# Editing a minibinder against an M17 peptidase N-terminal domain

Our target came from an M17 family peptidase N-terminal domain-containing protein of Nitrobacteraceae: SQAARGTLVVFSDDALKLGKATTKALGAAAALVERAAAASKFKGKTGATLDILAPEGVKVDRLLVIGTGKAEEIKETDLLKFGGVLAGKIGSSADTVTVIAELPSAEMTAEQAASVASGMLLRAYKFDRYKTKKKDDEEKRGTVN

Our starting design was a 78-residue minibinder: MSEAEREFRRFLRRFQRAARENLEARGADPEMIAEIDADFEESLPKPLGGKIRSPLLEIEFPSPSILIVRPRRRPRRQ

A model of the two together, with the target as the first chain:
């Protein structure tokens, strides 16, 4: 969490609450999240993002906060959405992405983590499959010349 | 085999099953699912930490609380 580079991803509920391990990992940067949220009108709604570049107080290039909505109402489909949002936000990044697998009220279960991972894979798979299909079509057209 | 090791193995198996079910329910290509399952099974004999590799992403669990995600297109800029 004090990584020298890359992206750190954390989750916040709609009261801007962070999990215990998340708060500890952020240290002083936890206060930055509240200030940045106020400035950008981030309210922790389900799937919303707060994207802080070069954040002070934590040694990462990027801090990405994903809103969960109300912590006690998080559903599996929400977790899939978070994965998709995450994959979309880190798309072309070459750096390592560290995700703290902790929702505001508790560490993720295996099933919850799987839902987030599945969302990431589905987003990446559909994107890659679309690219691959375009390449095949282009190759067919190229032979017409 | 320690109880902690058994618990982490159960976590990883639950994770794999849930991920496969989610992908199937969302219409993912069966070939993609098979590759993910194969990569996961290949990684299981290794030290605890578990890894999943797909053509586009590598996901690693050094512990249940941490996911490490790396793009897999090119090693140096991904």
């Amino acid at each position: 969490s004090q990584a020298a580079r890359g992206t750190l991803v954390v989750f916040s509920d709609d009261a801007l609450k962070l999990g215990k391990a998340t708060t500890k990992a952020l240290g002083a940067a936890a206060a930055l999240v509240e200030r940045a949220a106020a400035a950008s009108k981030f309210k922790g709604k389900t799937g919303a993002t707060l994207d802080i570049l070069a954040p002070e107080g934590v040694k990462v290039d990027r801090l990405l906060v994903i809103g969960t909505g109300k912590a006690e109402e998080i559903k599996e489909t929400d977790l899939l959405k978070f994965g998709g949002v995450l994959a979309g936000k880190i798309g072309s990044s070459a750096d390592t992405v560290t995700v703290i697998a902790e929702l505001p009220s508790a560490e993720m279960t295996a099933e919850q983590a799987a839902s987030v991972a599945s969302g990431m894979l589905l987003r990446a798979y559909k994107f890659d499959r679309y690219k691959t299909k375009k390449k095949d079509d282009e190759e067919k057209r190229g032979t017409v010349n | 085999m320690s109880e902690a090791e058994r618990e982490f193995r159960r976590f990883l198996r639950r994770f794999q099953r849930a991920a496969r079910e989610n992908l199937e329910a969302r219409g993912a290509d069966p070939e993609m699912i098979a590759e993910i399952d194969a990569d996961f099974e290949e990684s299981l004999p290794k030290p605890l930490g578990g890894k999943i590799r797909s053509p586009l992403l590598e996901i690693e669990f050094p512990s249940p609380s941490i996911l490490i995600v790396r793009p897999r297109r090119r090693p140096r800029r991904q």

The site had two parts. A target helix running from Ala110 to Asp128, rich in alanine and leucine, met the binder's first helix and neighbouring side chains. Beside it, a target strand paired through Val97 and Val99 with the binder's third strand.

Every structure here was computed, and every binding outcome was inferred from those models rather than measured. Each round edited the best design so far, the incumbent, and was compared with it.

## Round 1: S65Y

Binder Ser65, in the loop before the third strand, hydrogen-bonded to target Glu107 and, backbone to backbone, to Ala101. With tyrosine there, predicted binding was essentially unchanged. Both bonds survived and the ring rested against Glu107, apparently adding little. The starting design remained the incumbent.

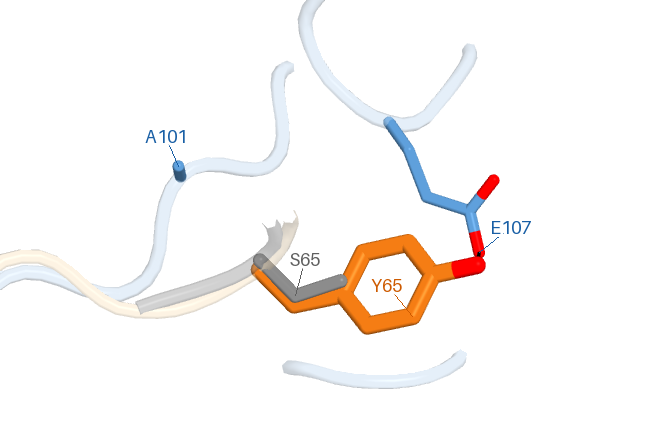
S65Y beside target Ala101 and Glu107, with the old side chain gray, the new one orange and target residues blue. Each close-up shows one of several predicted models, with close polar atoms joined by dashes; the text goes by what most predictions agree on, which may be fewer bonds.

## Round 2: A18W, N22H and M32D

In the binder's first helix, Ala18 touched target Glu111, while Asn22 bonded to target Ser115 and touched Ser118. In its second helix, Met32 lay against target Leu121 and Tyr125.

Together, the edits reduced predicted binding and were dropped. The binder shifted: its Trp18 added target Ala114, its His22 turned to target Glu76 and Leu80, and its Asp32 kept only Tyr125. Added bulk or a charge near a nonpolar patch could have been responsible, but no edit was isolated.

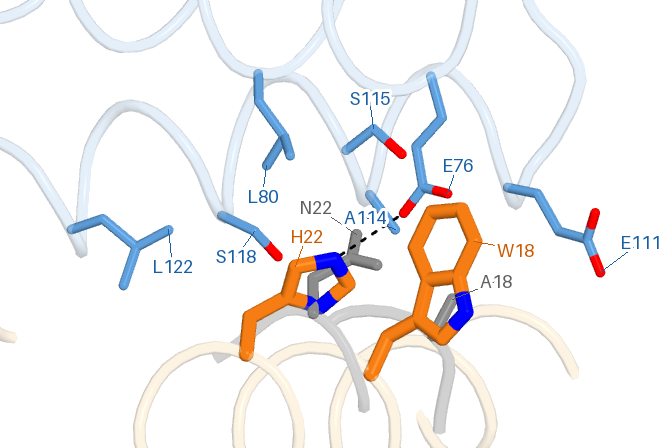
N22H and A18W among target Glu76, Leu80, Glu111, Ala114, Ser115 and Ser118.

## Round 3: A28M

Binder Ala28, in the loop after the first helix, only grazed target Leu122. Methionine improved predicted binding, giving us a new incumbent. It reached across target Leu121, Leu122 and Tyr125, probably burying a hydrophobic patch that alanine was too short to cover.

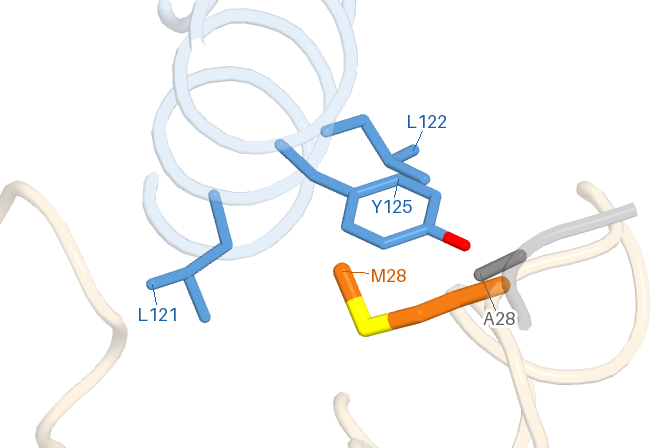
A28M with target Leu121, Leu122 and Tyr125.

## Round 4: F11V

Phe11, in the binder's first helix, rested on target Ala110. Predicted binding was reduced with valine, so phenylalanine stayed. Valine scarcely reached Ala110, suggesting that this small target residue needed a large partner to close the gap.

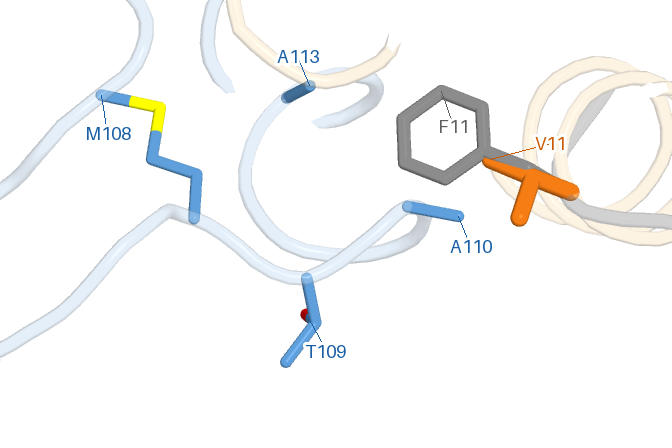
F11V near target Met108, Thr109, Ala110 and Ala113.

## Round 5: F11A

The same binder ring over target Ala110 was next replaced by alanine. This greatly reduced predicted binding and was discarded. The binder moved, bringing its Ala11 against target Glu111 and pulling its Phe15 off target Ala113 and Ala117. Taken with the valine result, this suggested that Phe11 helped seat the whole helix.

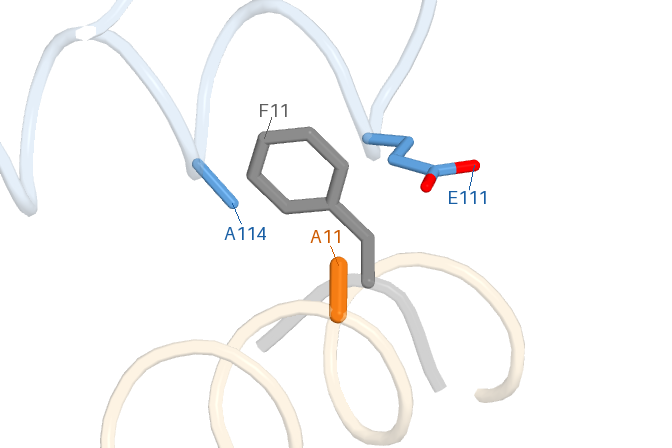
F11A near target Glu111 and Ala114, with the old binder laid onto the new pose.

## Round 6: V69Y

Val69, in the binder's third strand, paired with the backbone of target Val97 and touched Ile90 and Met120. Tyrosine left predicted binding about the same and was not kept. It preserved those interactions and added packing against Val97, but binder Ile66 and Ile68 lost contacts, perhaps cancelling the gain.

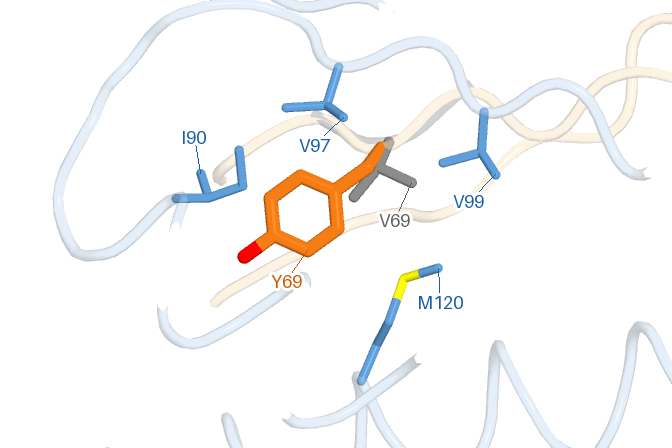
V69Y among target Ile90, Val97, Val99 and Met120.

## Round 7: I66L

On the same binder strand, Ile66 lay against target Ile100. Predicted binding was effectively unchanged by leucine, and the incumbent stood. Leucine also met Ile100, so either branching pattern seemed to serve.

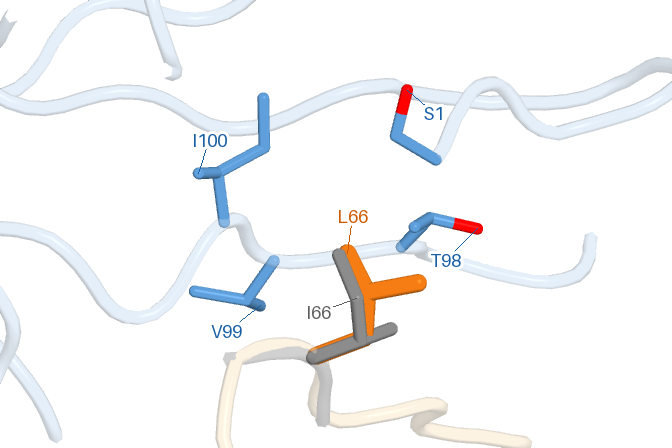
I66L near target Thr98, Val99 and Ile100.

## Round 8: L56W

Binder Leu56, in the loop before the second strand, touched target Ala124 in the incumbent. With tryptophan, predicted binding improved, and the edit joined A28M. The broad ring spanned target Ala124, Tyr125 and Asp128, while binder Asp29 also engaged Tyr125. Covering this end of the helix probably outweighed the contacts lost by binder Leu57 and Val69.

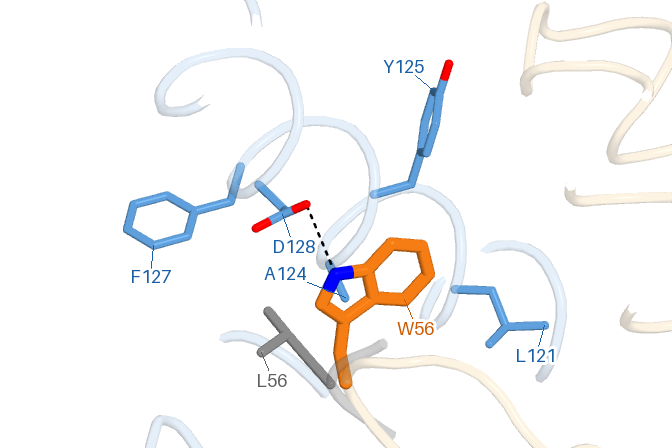
L56W with target Leu121, Ala124, Tyr125 and Asp128.

## Round 9: A19L, N22R and L67M

In the binder's first helix, Ala19 skimmed target Ala114 and Ser118, and Asn22 met target Ser115 and Ser118. Binder Leu67 paired with target Val99 along the strand.

Predicted binding came out roughly unchanged, and the set was not adopted. Yet binder Leu19 reached target Ala117, Ser118 and Leu121, Arg22 formed a salt bridge with target Glu76, and Met67 added target Val116. These contacts did not explain the lack of gain.

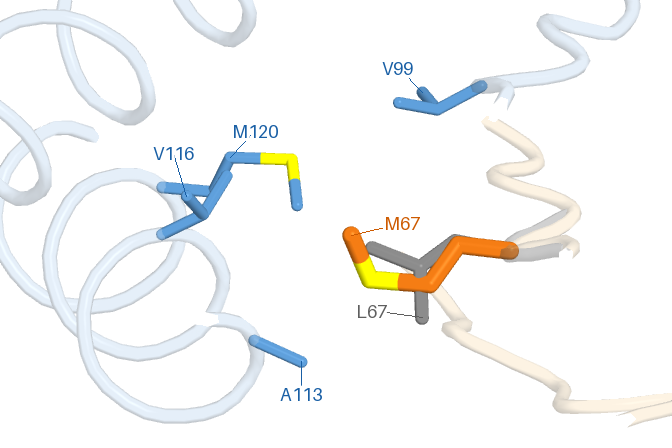
L67M among target Val99, Ala113, Val116 and Met120.

## Round 10: S65N

By now, binder Ser65 held only its backbone bond to target Ala101. Asparagine made no appreciable difference to predicted binding, so serine stayed. It added a hydrogen bond and packing with target Glu107, but, as with tyrosine, engaging that residue seemed to be worth little.

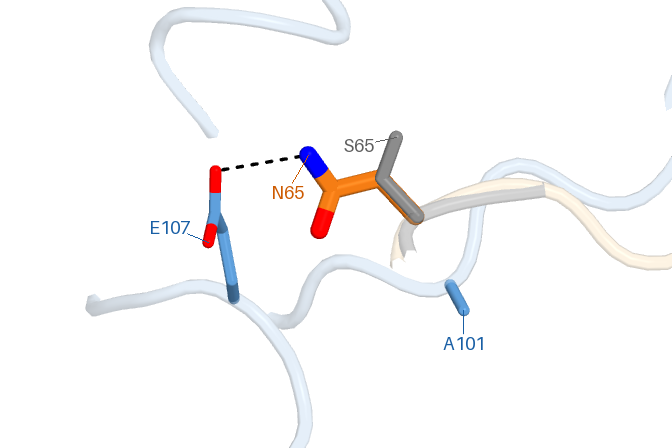
S65N beside target Ala101 and Glu107.

## Round 11: L23F

Leu23, in the binder's first helix, nestled among target Ser118, Leu121 and Leu122. Predicted binding was sharply reduced by phenylalanine, which was rejected. The ring touched the same residues, but binder Met28 lost target Leu121, and binder Asn22 switched its bond from Ser115 to Ser118. The larger side chain likely crowded its neighbours in an already filled space.

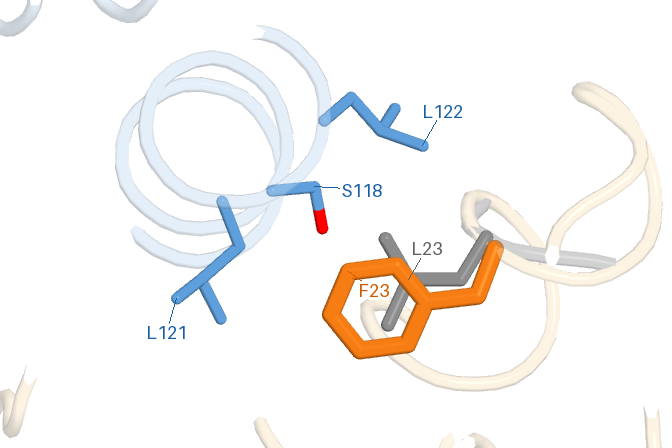
L23F against target Ser118, Leu121 and Leu122.

## Round 12: N22R

Binder Asn22, bonded to target Ser115 and touching Ser118, was now edited alone. The result was practically unchanged predicted binding, and the incumbent held. Arginine kept both contacts, reached target Ala114 and formed the Glu76 salt bridge, while binder Arg26 lost target Leu80. The cost of stripping water from the charges may have offset their attraction.

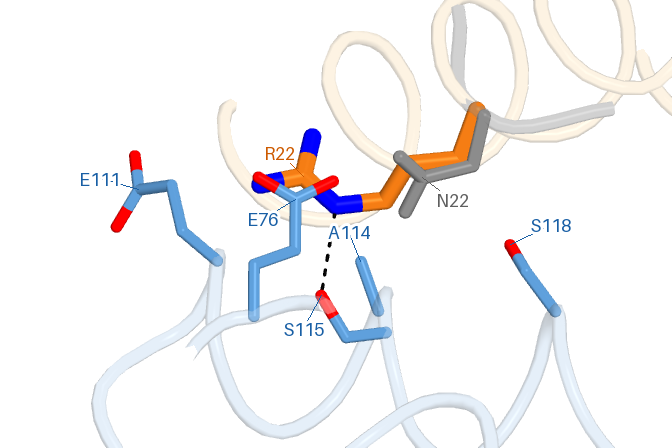
N22R with target Glu76, Ala114, Ser115 and Ser118.

## Round 13: N22R, P45K and S65A

Binder Asn22 still met target Ser115 and Ser118, and binder Ser65 held the backbone of target Ala101. Pro45, in the binder's second helix, had no lasting target contact.

This combination improved predicted binding, and all three edits entered the incumbent. Arg22 again bridged to Glu76, Ala65 kept the backbone bond, and Lys45 found no stable partner on the target. Elsewhere, binder Arg74 gained a salt bridge with target Asp128. Since N22R alone had been neutral, one or both companions probably mattered. Removing a helical proline might have helped the fold, but that was never tested separately.

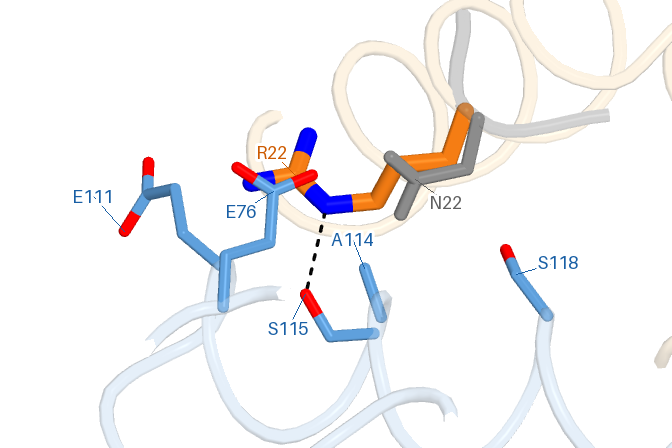
N22R near target Glu76, Glu111, Ala114 and Ser115.

## Round 14: M28A, S54T and W56S

Binder Met28 covered target Leu121 and Tyr125, and binder Trp56 covered Ala124, Tyr125 and Asp128. Ser54, in the binder's first strand, just brushed Leu121.

Predicted binding was reduced, and the incumbent stayed. Ala28 and Thr54 made only glancing contacts, while Ser56 offered a hydrogen bond to Asp128 in place of the ring's packing. Lost hydrophobic cover was the likely cause, consistent with rounds 3 and 8, though we could not apportion it.

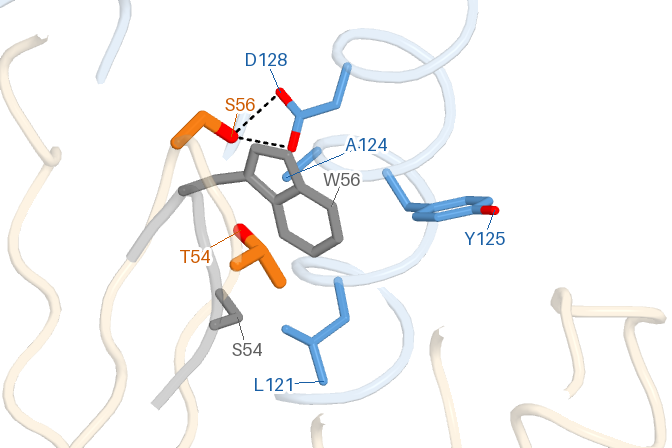
W56S and S54T near target Leu121, Ala124, Tyr125 and Asp128.

## Round 15: L23F, W56F and R74K

Binder Leu23 sat among target Ser118, Leu121 and Leu122. From the binder's loops, Trp56 spanned target Ala124, Tyr125 and Asp128, and Arg74 paired with that aspartate.

These edits reduced predicted binding and were set aside. Phe56 missed Tyr125, Lys74 lost the salt bridge, and although Phe23 kept leucine's partners, binder Met28 again lost Leu121. That echo of round 11 pointed to crowding, but the other edits could have contributed.

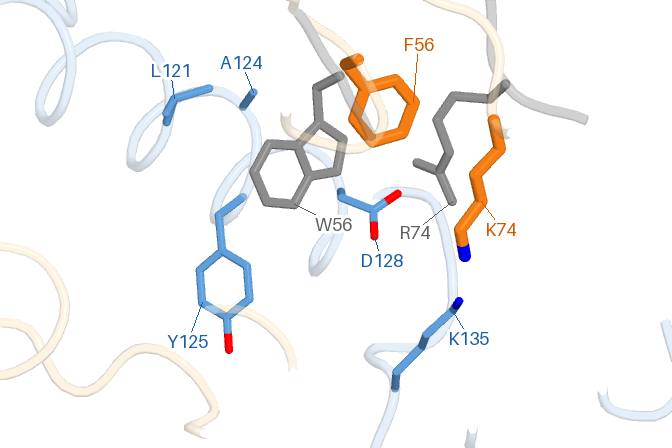
W56F and R74K with target Ala124, Tyr125, Asp128 and Lys135.

## Round 16: L67M

Binder Leu67 met target Val99 through both backbone bonding and packing. With methionine alone, predicted binding stayed about level, so leucine was retained. Methionine preserved the pairing and reached target Val116, while the binder's Arg74 bridge disappeared. Leucine apparently filled this space well enough.

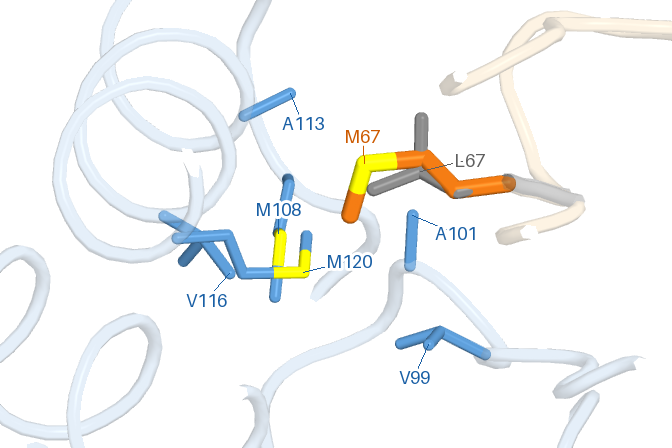
L67M near target Val99, Ala101, Val116 and Met120.

## Round 17: A19L

Binder Ala19 lay just within reach of target Ala114 and Ser118. Leucine left predicted binding essentially unchanged and was not carried forward. It contacted target Ala117, Ser118 and Leu121, so there seemed to be room here, but little reward for filling it.

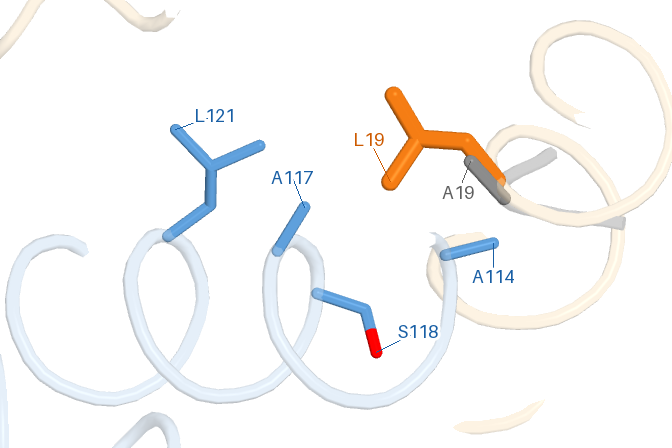
A19L with target Ala114, Ala117, Ser118 and Leu121.

## Round 18: R20K

Arg20, in the binder's first helix, made no persistent contact with the target. Predicted binding was much the same with lysine, and arginine stayed. Lysine kept the charge and likewise engaged nothing. The binder's Arg74 bridge again vanished at no evident cost, suggesting it was dispensable.

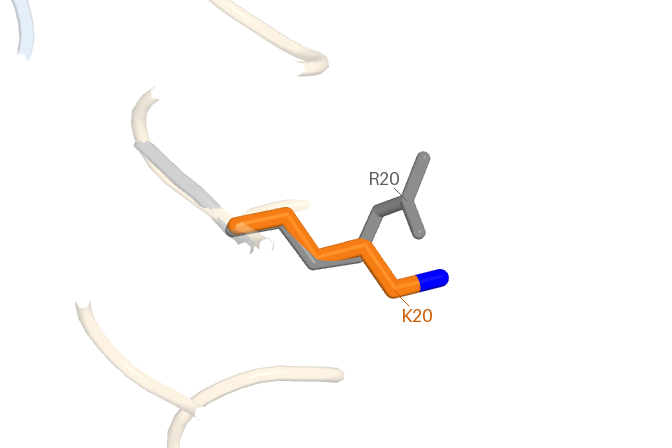
R20K, with no target residue close enough to be drawn.

## The final design

The best design overall came from round 13 and carried N22R, A28M, P45K, L56W and S65A: MSEAEREFRRFLRRFQRAARERLEARGMDPEMIAEIDADFEESLKKPLGGKIRSPWLEIEFPSPAILIVRPRRRPRRQ

Its predicted binding was greatly improved over the start, and its interface was modelled with confidence.

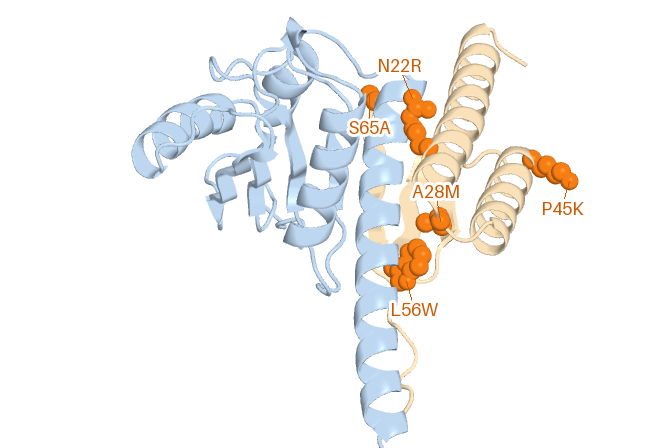
The final complex, with the target pale blue, the binder pale orange and side chains that differ from the start as orange spheres.

## What this target wanted

Above all, the predictions favored hydrophobic cover along the target helix. At one end, binder position 11 needed a large side chain, phenylalanine, over target Ala110, with binder Phe15 covering the neighbouring alanines. In the middle, position 23 preferred leucine. Toward the other end, a long methionine at 28 and a broad tryptophan at 56 covered target Leu121, Ala124 and Tyr125.

Along the target strand, the models retained backbone bonds from binder positions 65, 67 and 69 while tolerating every side-chain swap tried there. Arginine at binder position 22 suited target Glu76 and Ser115, but accompanied a predicted gain only alongside P45K and S65A.

The predictions argued against shrinking binder position 11, putting phenylalanine at 23, stripping back 28 and 56 together, or combining A18W, N22H and M32D. Extra contacts alone often earned nothing: the single edits that improved predicted binding both extended nonpolar side chains onto the patch around target Tyr125.